The target was a DUF5680 domain-containing protein.

Target sequence: MPDLAELNDFIVIAKAETYVGDGEHLPSSRNGSHDIGYVSGRWRYLDSYFGGTDFAGQEIIWYDDEPIWAMNYFGHIIVPDLIDGTRAGMVIKAALMRLYLDEKRFLGGYEFEHAYGHYIDHSTGACDHFTGHEAIMVKERKAYELDYRGGLIVP

Starting binder sequence: HHFFFDVEEVLDELLEENEDEFGDFYEEMRDLAEELKDSNFSKEEVREAANEIYDKFKDEYDAEEFHVASDLFLLYLINLANQ

Co-folded model of the target and the binder:
Amino acid sequence: MPDLAELNDFIVIAKAETYVGDGEHLPSSRNGSHDIGYVSGRWRYLDSYFGGTDFAGQEIIWYDDEPIWAMNYFGHIIVPDLIDGTRAGMVIKAALMRLYLDEKRFLGGYEFEHAYGHYIDHSTGACDHFTGHEAIMVKERKAYELDYRGGLIVP
Amino acid sequence: HHFFFDVEEVLDELLEENEDEFGDFYEEMRDLAEELKDSNFSKEEVREAANEIYDKFKDEYDAEEFHVASDLFLLYLINLANQ
């Protein structure tokens, strides 16, 4: 079993490879799902989700073929007149690119000012058990939001 | 966190619409992209190089489109780089 520091490092690397990079596109695991993977040594990561403007999804990590960690999420555009999916995607990728590559973390909160909106993320807990909420504020209104929750899977 | 948009497609549109406006910035970013074809750079090294180019020009250009294009270039270059 990897320790929490090893897990945290792999989560950040996997998210950088799939949200910032292109990841490995995989066959759908469920009708209509979009599946993106990353493999490094004993570690395997899957992000499997539905949608494209609003989305519901799950990230799973295996170590030595055992599922040890998961995160579930749901995100949606609240005010489409203030931000559409393409612009929201630009804001989120710019923010998460910096969080994953510069800050080298996925939790602990983050704010990032972008031309299309102000990105805000707040989280509670650590990689073993956490919840979080991300949003994009446009003209002082919340125009996009996503909730997430995850942690270790103890058999 | 997966909104559907094609980074290259959006970036190409911005370049066609704004190339003369941000010319030297675009030239340096294109030169960096060309270097990636013939060299092994880590994603970290590419990000550092792209950020140095951004920092060189950020005070010269105050347009919203410059900052959007800069972020899109960075994403594009990182996706070209080897691990």

All structures and binding outcomes described here were predicted by computation, and none was measured.

## Design 1: L74->I and N82->R

With L74->I in helix 3 and N82->R near the C-terminus, the design ranked higher than the starting binder and became the parent, the base for further mutations. Isoleucine lay against target M97, as leucine had, while neither residue at position 82 held a stable contact. Binder R47 newly reached target M97 but also approached the like-charged R98. These contacts did not clearly explain the gain.

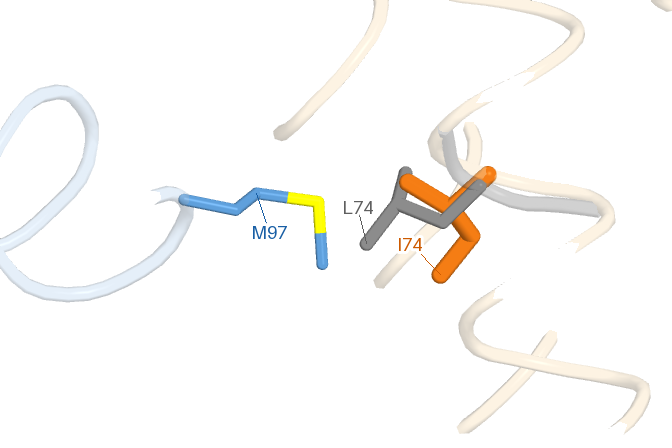
L74->I beside target M97, with the old side chain in gray, the new one in orange and the target in blue. In every panel, a dashed line is a polar contact in that particular model; the text counts only contacts that most of the models share.

## Design 2: N79->K

N79->K, in helix 3, ranked higher than the parent and was carried forward. Asparagine had touched target G21 and D22 and hydrogen-bonded to D22, whereas lysine kept only the contact with D22. A positive charge beside this acidic loop residue may have outweighed the lost hydrogen bonds.

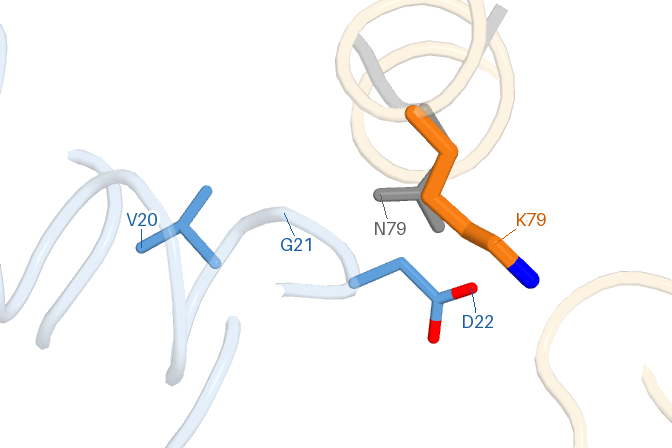
N79->K with target V20, G21 and D22.

## Design 3: E64->V, L75->I and Q83->L

Combining E64->V and L75->I in helix 3 with Q83->L at the C-terminus gave a design that ranked far lower, so the parent stayed. V64 only grazed target A115, where glutamate had rested, and L83 lost glutamine's faint contact with target E17. I75 retained the contacts with target K93 and M97. Valine and isoleucine branch near the backbone and may have suited the helix poorly, but the modest contact changes identified no single cause.

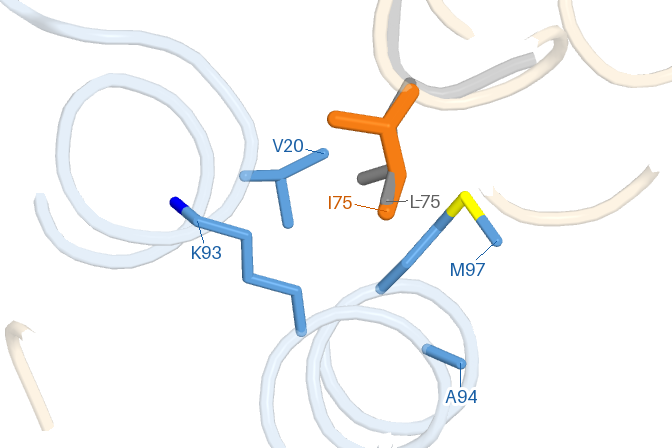
L75->I among target V20, K93, A94 and M97.

## Design 4: F3->I and F5->I

Two mutations in the N-terminal loop, F3->I and F5->I, together ranked higher and defined the new parent. I3 stayed in the largely hydrophobic pocket formed by target F55, I77, I92 and Y144, giving up T53 and A88 but adding a backbone hydrogen bond to target Y19. I5 kept target G89, M90 and K93 and added T86. Binder H1 also gained hydrogen bonds to target D47 and Y49. The smaller side chains probably let the loop settle more favorably while remaining nonpolar.

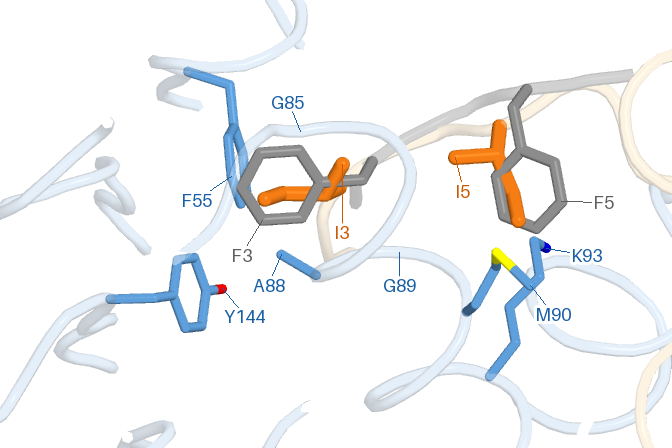
F3->I and F5->I with target residues including F55, G89, M90 and Y144.

## Design 5: K43->R and Q83->M

The design carrying K43->R in helix 2 and Q83->M at the C-terminus ranked lower and was dropped. Arginine preserved lysine's salt bridge to target E17 but lost its contact with target G21. M83 met E17 more fully than glutamine had, although a light touch on target G23 disappeared. A poorer fit along this target loop was plausible, but the two mutations were not separated.

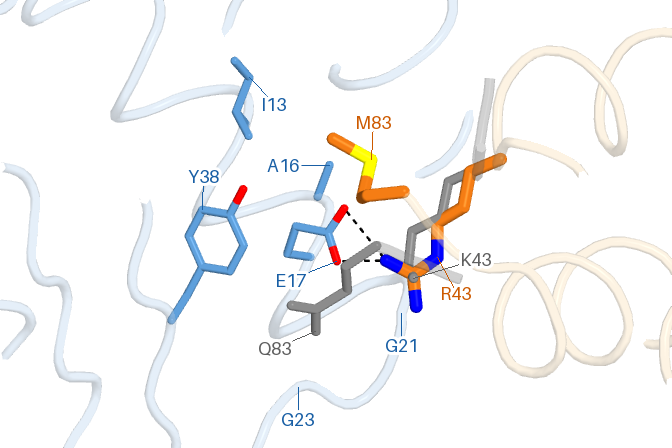
K43->R and Q83->M near target E17, G21 and G23.

## Design 6: K43->R, E64->A and K79->H

When K43->R was combined with E64->A and K79->H, the design ranked far lower than the parent. R43 again bridged to target E17 without reaching G21, and A64 scarcely met target A115. H79 hydrogen-bonded to the backbone of target G21 but gave up the salt bridge that K79 made with target D22 in this parent. Binder R47 also left target M97. Several losses across the interface probably added up.

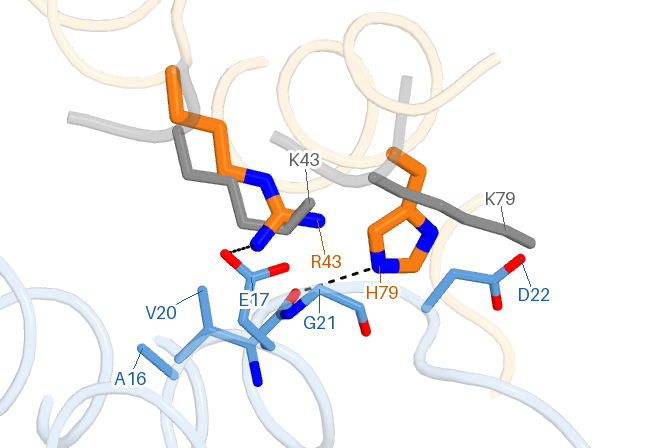
K43->R and K79->H near target E17, G21 and D22.

## Design 7: I78->K

On its own, I78->K in helix 3 ranked far lower. Isoleucine had nestled against target V20 and M97, while lysine merely brushed target L101. Helix 2 suffered too, as binder K43 lost its salt bridge to target E17 and binder R47 lost target M97. This nonpolar patch appeared unable to accommodate a charged group, which is costly to remove from water.

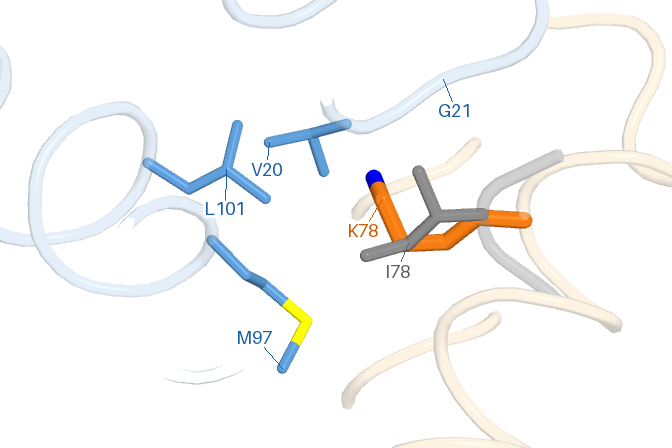
I78->K with target V20, G21, M97 and L101.

## Design 8: E44->D and I78->H

Pairing E44->D in helix 2 with I78->H ranked lower, leaving the parent in place. The shorter aspartate no longer reached target L101. H78 kept target V20 but traded M97 for L101. The result was consistent with a preference for an aliphatic residue at position 78, although the loss at position 44 could also have contributed.

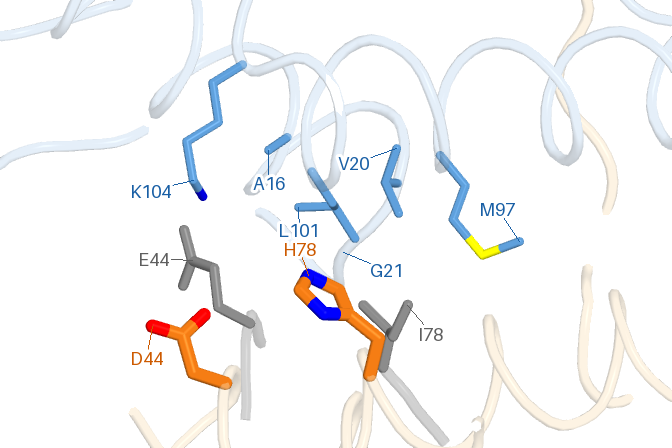
I78->H and E44->D with target V20, M97, L101 and K104.

## Design 9: E44->Q

The single mutation E44->Q ranked higher and entered the parent. Glutamate had leaned on target L101, whereas glutamine hydrogen-bonded to that residue's backbone. The two side chains have similar reach, but the amide can donate a hydrogen bond and the carboxylate cannot, which likely accounted for the gain.

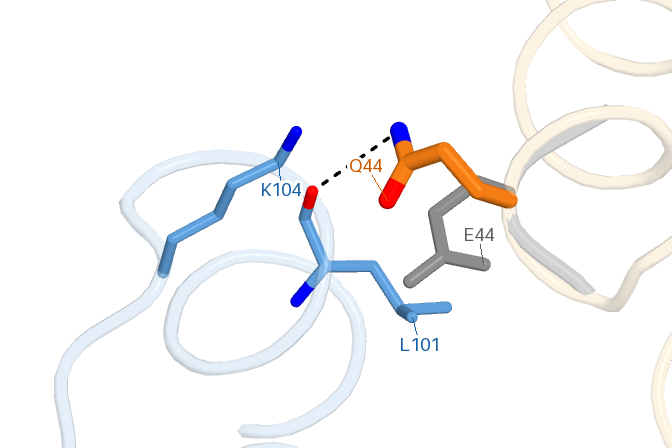
E44->Q beside target L101 and K104.

## Design 10: H2->W and I5->Y

Introducing H2->W and I5->Y into the N-terminal loop produced a design that ranked far lower. H2 had sat among target Y19, I92 and L96 and hydrogen-bonded to target E134. Tryptophan left this site and only skimmed target G52 and G85. Y5 lost target T86, and binder H1 lost its contacts with target Y19 and D47. The larger rings seemed to displace the loop, though their individual effects were unresolved.

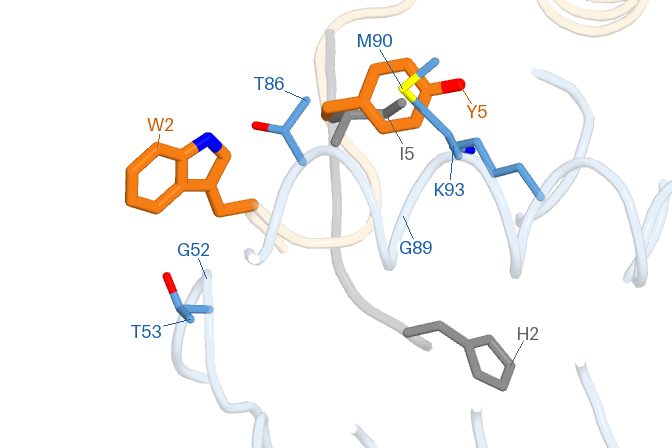
H2->W and I5->Y near target G52, T86, M90 and K93, with the old binder overlaid on the new pose.

## Design 11: H1->Y and D71->S

With H1->Y at the N-terminus and D71->S in helix 3, the design ranked far lower. It could not be placed reliably on the target, so its new contacts were unknown. In the parent, H1 had hydrogen-bonded to target D47, Y49 and E59, while D71 had touched target A94 and formed a salt bridge with R98. Crowding at the terminus, loss of the charge pair, or both may have been responsible.

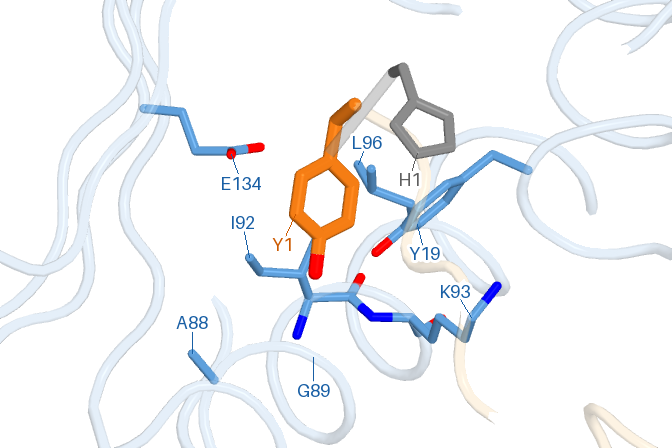
H1->Y near target Y19, I92, L96 and E134, with the variant overlaid on the parent's pose.

## Design 12: I5->Q and E65->I

I5->Q in the N-terminal loop and E65->I in helix 3 together ranked far lower. I5 had covered target T86, G89, M90 and K93, but glutamine found no lasting partner, and binder H1 lost contacts with target D47 and Y49. Position 65, previously unengaged, gained only a glancing contact with target Y116. Loss of a hydrophobic anchor at position 5 was the likelier explanation, though it was not tested alone.

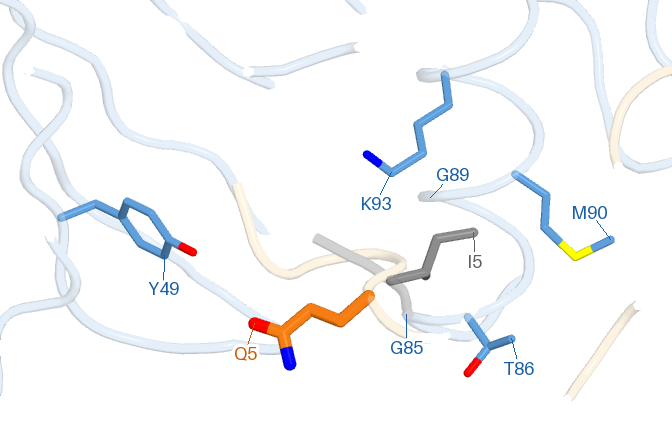
I5->Q with target T86, G89, M90 and K93.

## Design 13: R47->Y

R47->Y, in helix 2, ranked about level with the parent and was not adopted. Both side chains lay against target M97 and L101. Tyrosine replaced the salt bridge to target D102 with a hydrogen bond and removed a positive charge from beside target R98. The lost attraction and the relieved repulsion may have roughly cancelled.

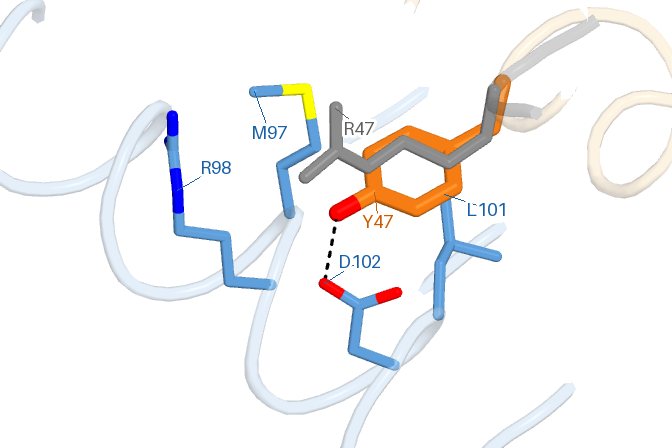
R47->Y among target M97, R98, L101 and D102.

## Design 14: R47->M and L72->K

The combination of R47->M with L72->K in helix 3 ranked far lower. The modelled complex was too uncertain for new contacts to be read. Methionine could offer target D102 neither arginine's salt bridge nor tyrosine's hydrogen bond, and lysine put a charge where leucine had lightly touched the nonpolar target M90. Either change could have been costly.

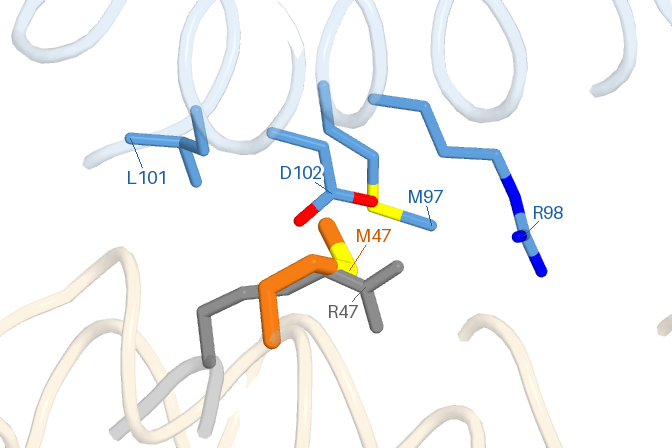
R47->M with target M97, R98, L101 and D102.

## Design 15: H1->G, F4->H and L72->M

Together, H1->G, F4->H and L72->M ranked higher, and all three passed into the parent. Glycine gave up histidine's side-chain contacts, but its backbone hydrogen-bonded to target D47 and Y73 as well as E59. H4 rested against target Y19 and Y49, whereas phenylalanine had only grazed Y49 and G52. M72 turned a marginal contact with target M90 into a firmer one. A closer-fitting terminus and methionine's longer reach may both have helped, but no mutation could be credited alone.

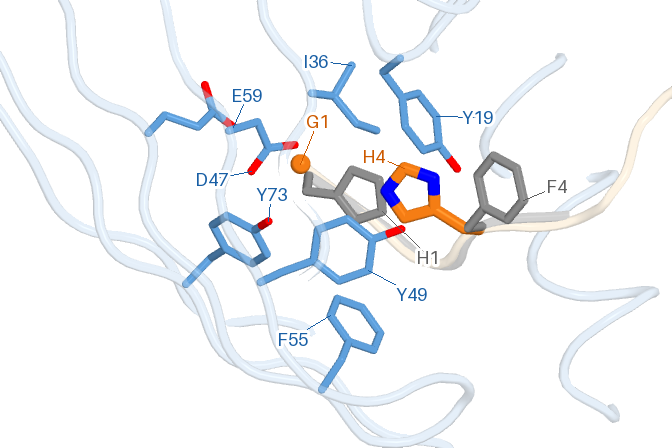
H1->G and F4->H with target Y19, D47, Y49, E59 and Y73.

## Design 16: I5->Y and K43->E

A design with I5->Y and K43->E ranked far lower than the new parent. Tyrosine again missed target T86, and E43 replaced the salt bridge to target E17 with a pairing of like charges. Binder G1, Q44 and R47 lost contacts with target Y73, L101 and M97, respectively. New contacts by binder K79 and R82 evidently did not compensate. Repulsion and a poorer loop fit were both plausible causes.

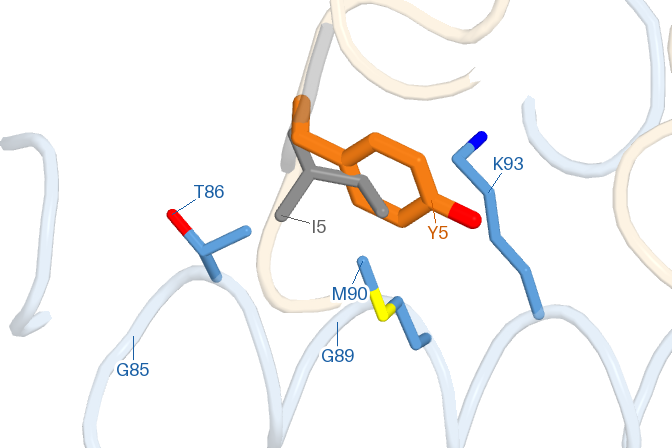
I5->Y beside target T86, G89, M90 and K93.

## Design 17: K43->L

K43->L left the ranking essentially unchanged, and the parent kept its lysine. Leucine lost the salt bridge to target E17 and the contact with G21, but fitted against target A16, E17 and L101. Nonpolar contact apparently substituted for the charge pair, suggesting that a positive charge was not essential here.

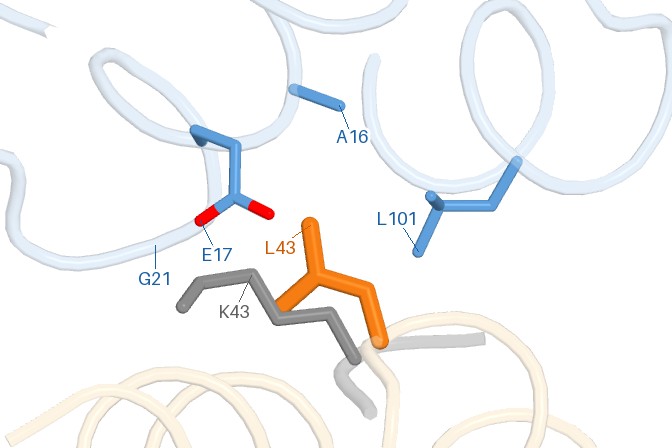
K43->L with target A16, E17, G21 and L101.

## The resulting binder

Design 15 was the best overall and ranked far higher than the starting binder. It carried H1->G, F3->I, F4->H, F5->I, E44->Q, L72->M, L74->I, N79->K and N82->R.

Final binder sequence: GHIHIDVEEVLDELLEENEDEFGDFYEEMRDLAEELKDSNFSKQEVREAANEIYDKFKDEYDAEEFHVASDMFILYLIKLARQ

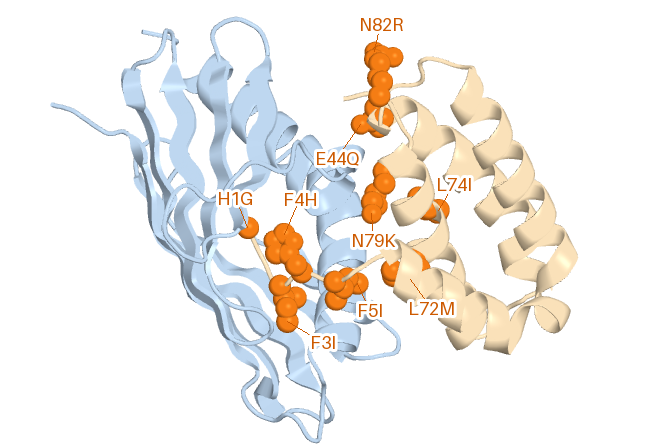
The final complex, with the target in pale blue, the binder in pale orange and side chains that differ from the start as orange spheres.

## What the predictions favored

The predictions favored a closely fitting N-terminal loop. In the best design, binder G1 offered its backbone to target D47, E59 and Y73, H2 hydrogen-bonded to target Y100 and E134, and H4 met target Y19 and Y49. Medium-sized hydrophobic residues suited position 3, against target F55 and Y144, and position 5, against target G89 and M90.

On helix 3, the favored binder presented nonpolar M72, I74, L75 and I78 to the surface formed by target V20, M90 and M97. Complementary polar groups surrounded this patch: an amide at binder position 44 for the backbone of target L101, an acid at 71 for target R98 and a lysine at 79 near target D22. Binder position 43 accepted lysine or leucine, and position 47 arginine or tyrosine.

The clearest feature to avoid was a positive charge at binder position 78. On the less direct evidence of combined mutations, the predictions also disfavored larger aromatics at positions 1, 2 and 5, polar replacements at 5, 72 and 78, an acid facing target E17, and removal of the partners of target R98 and D102.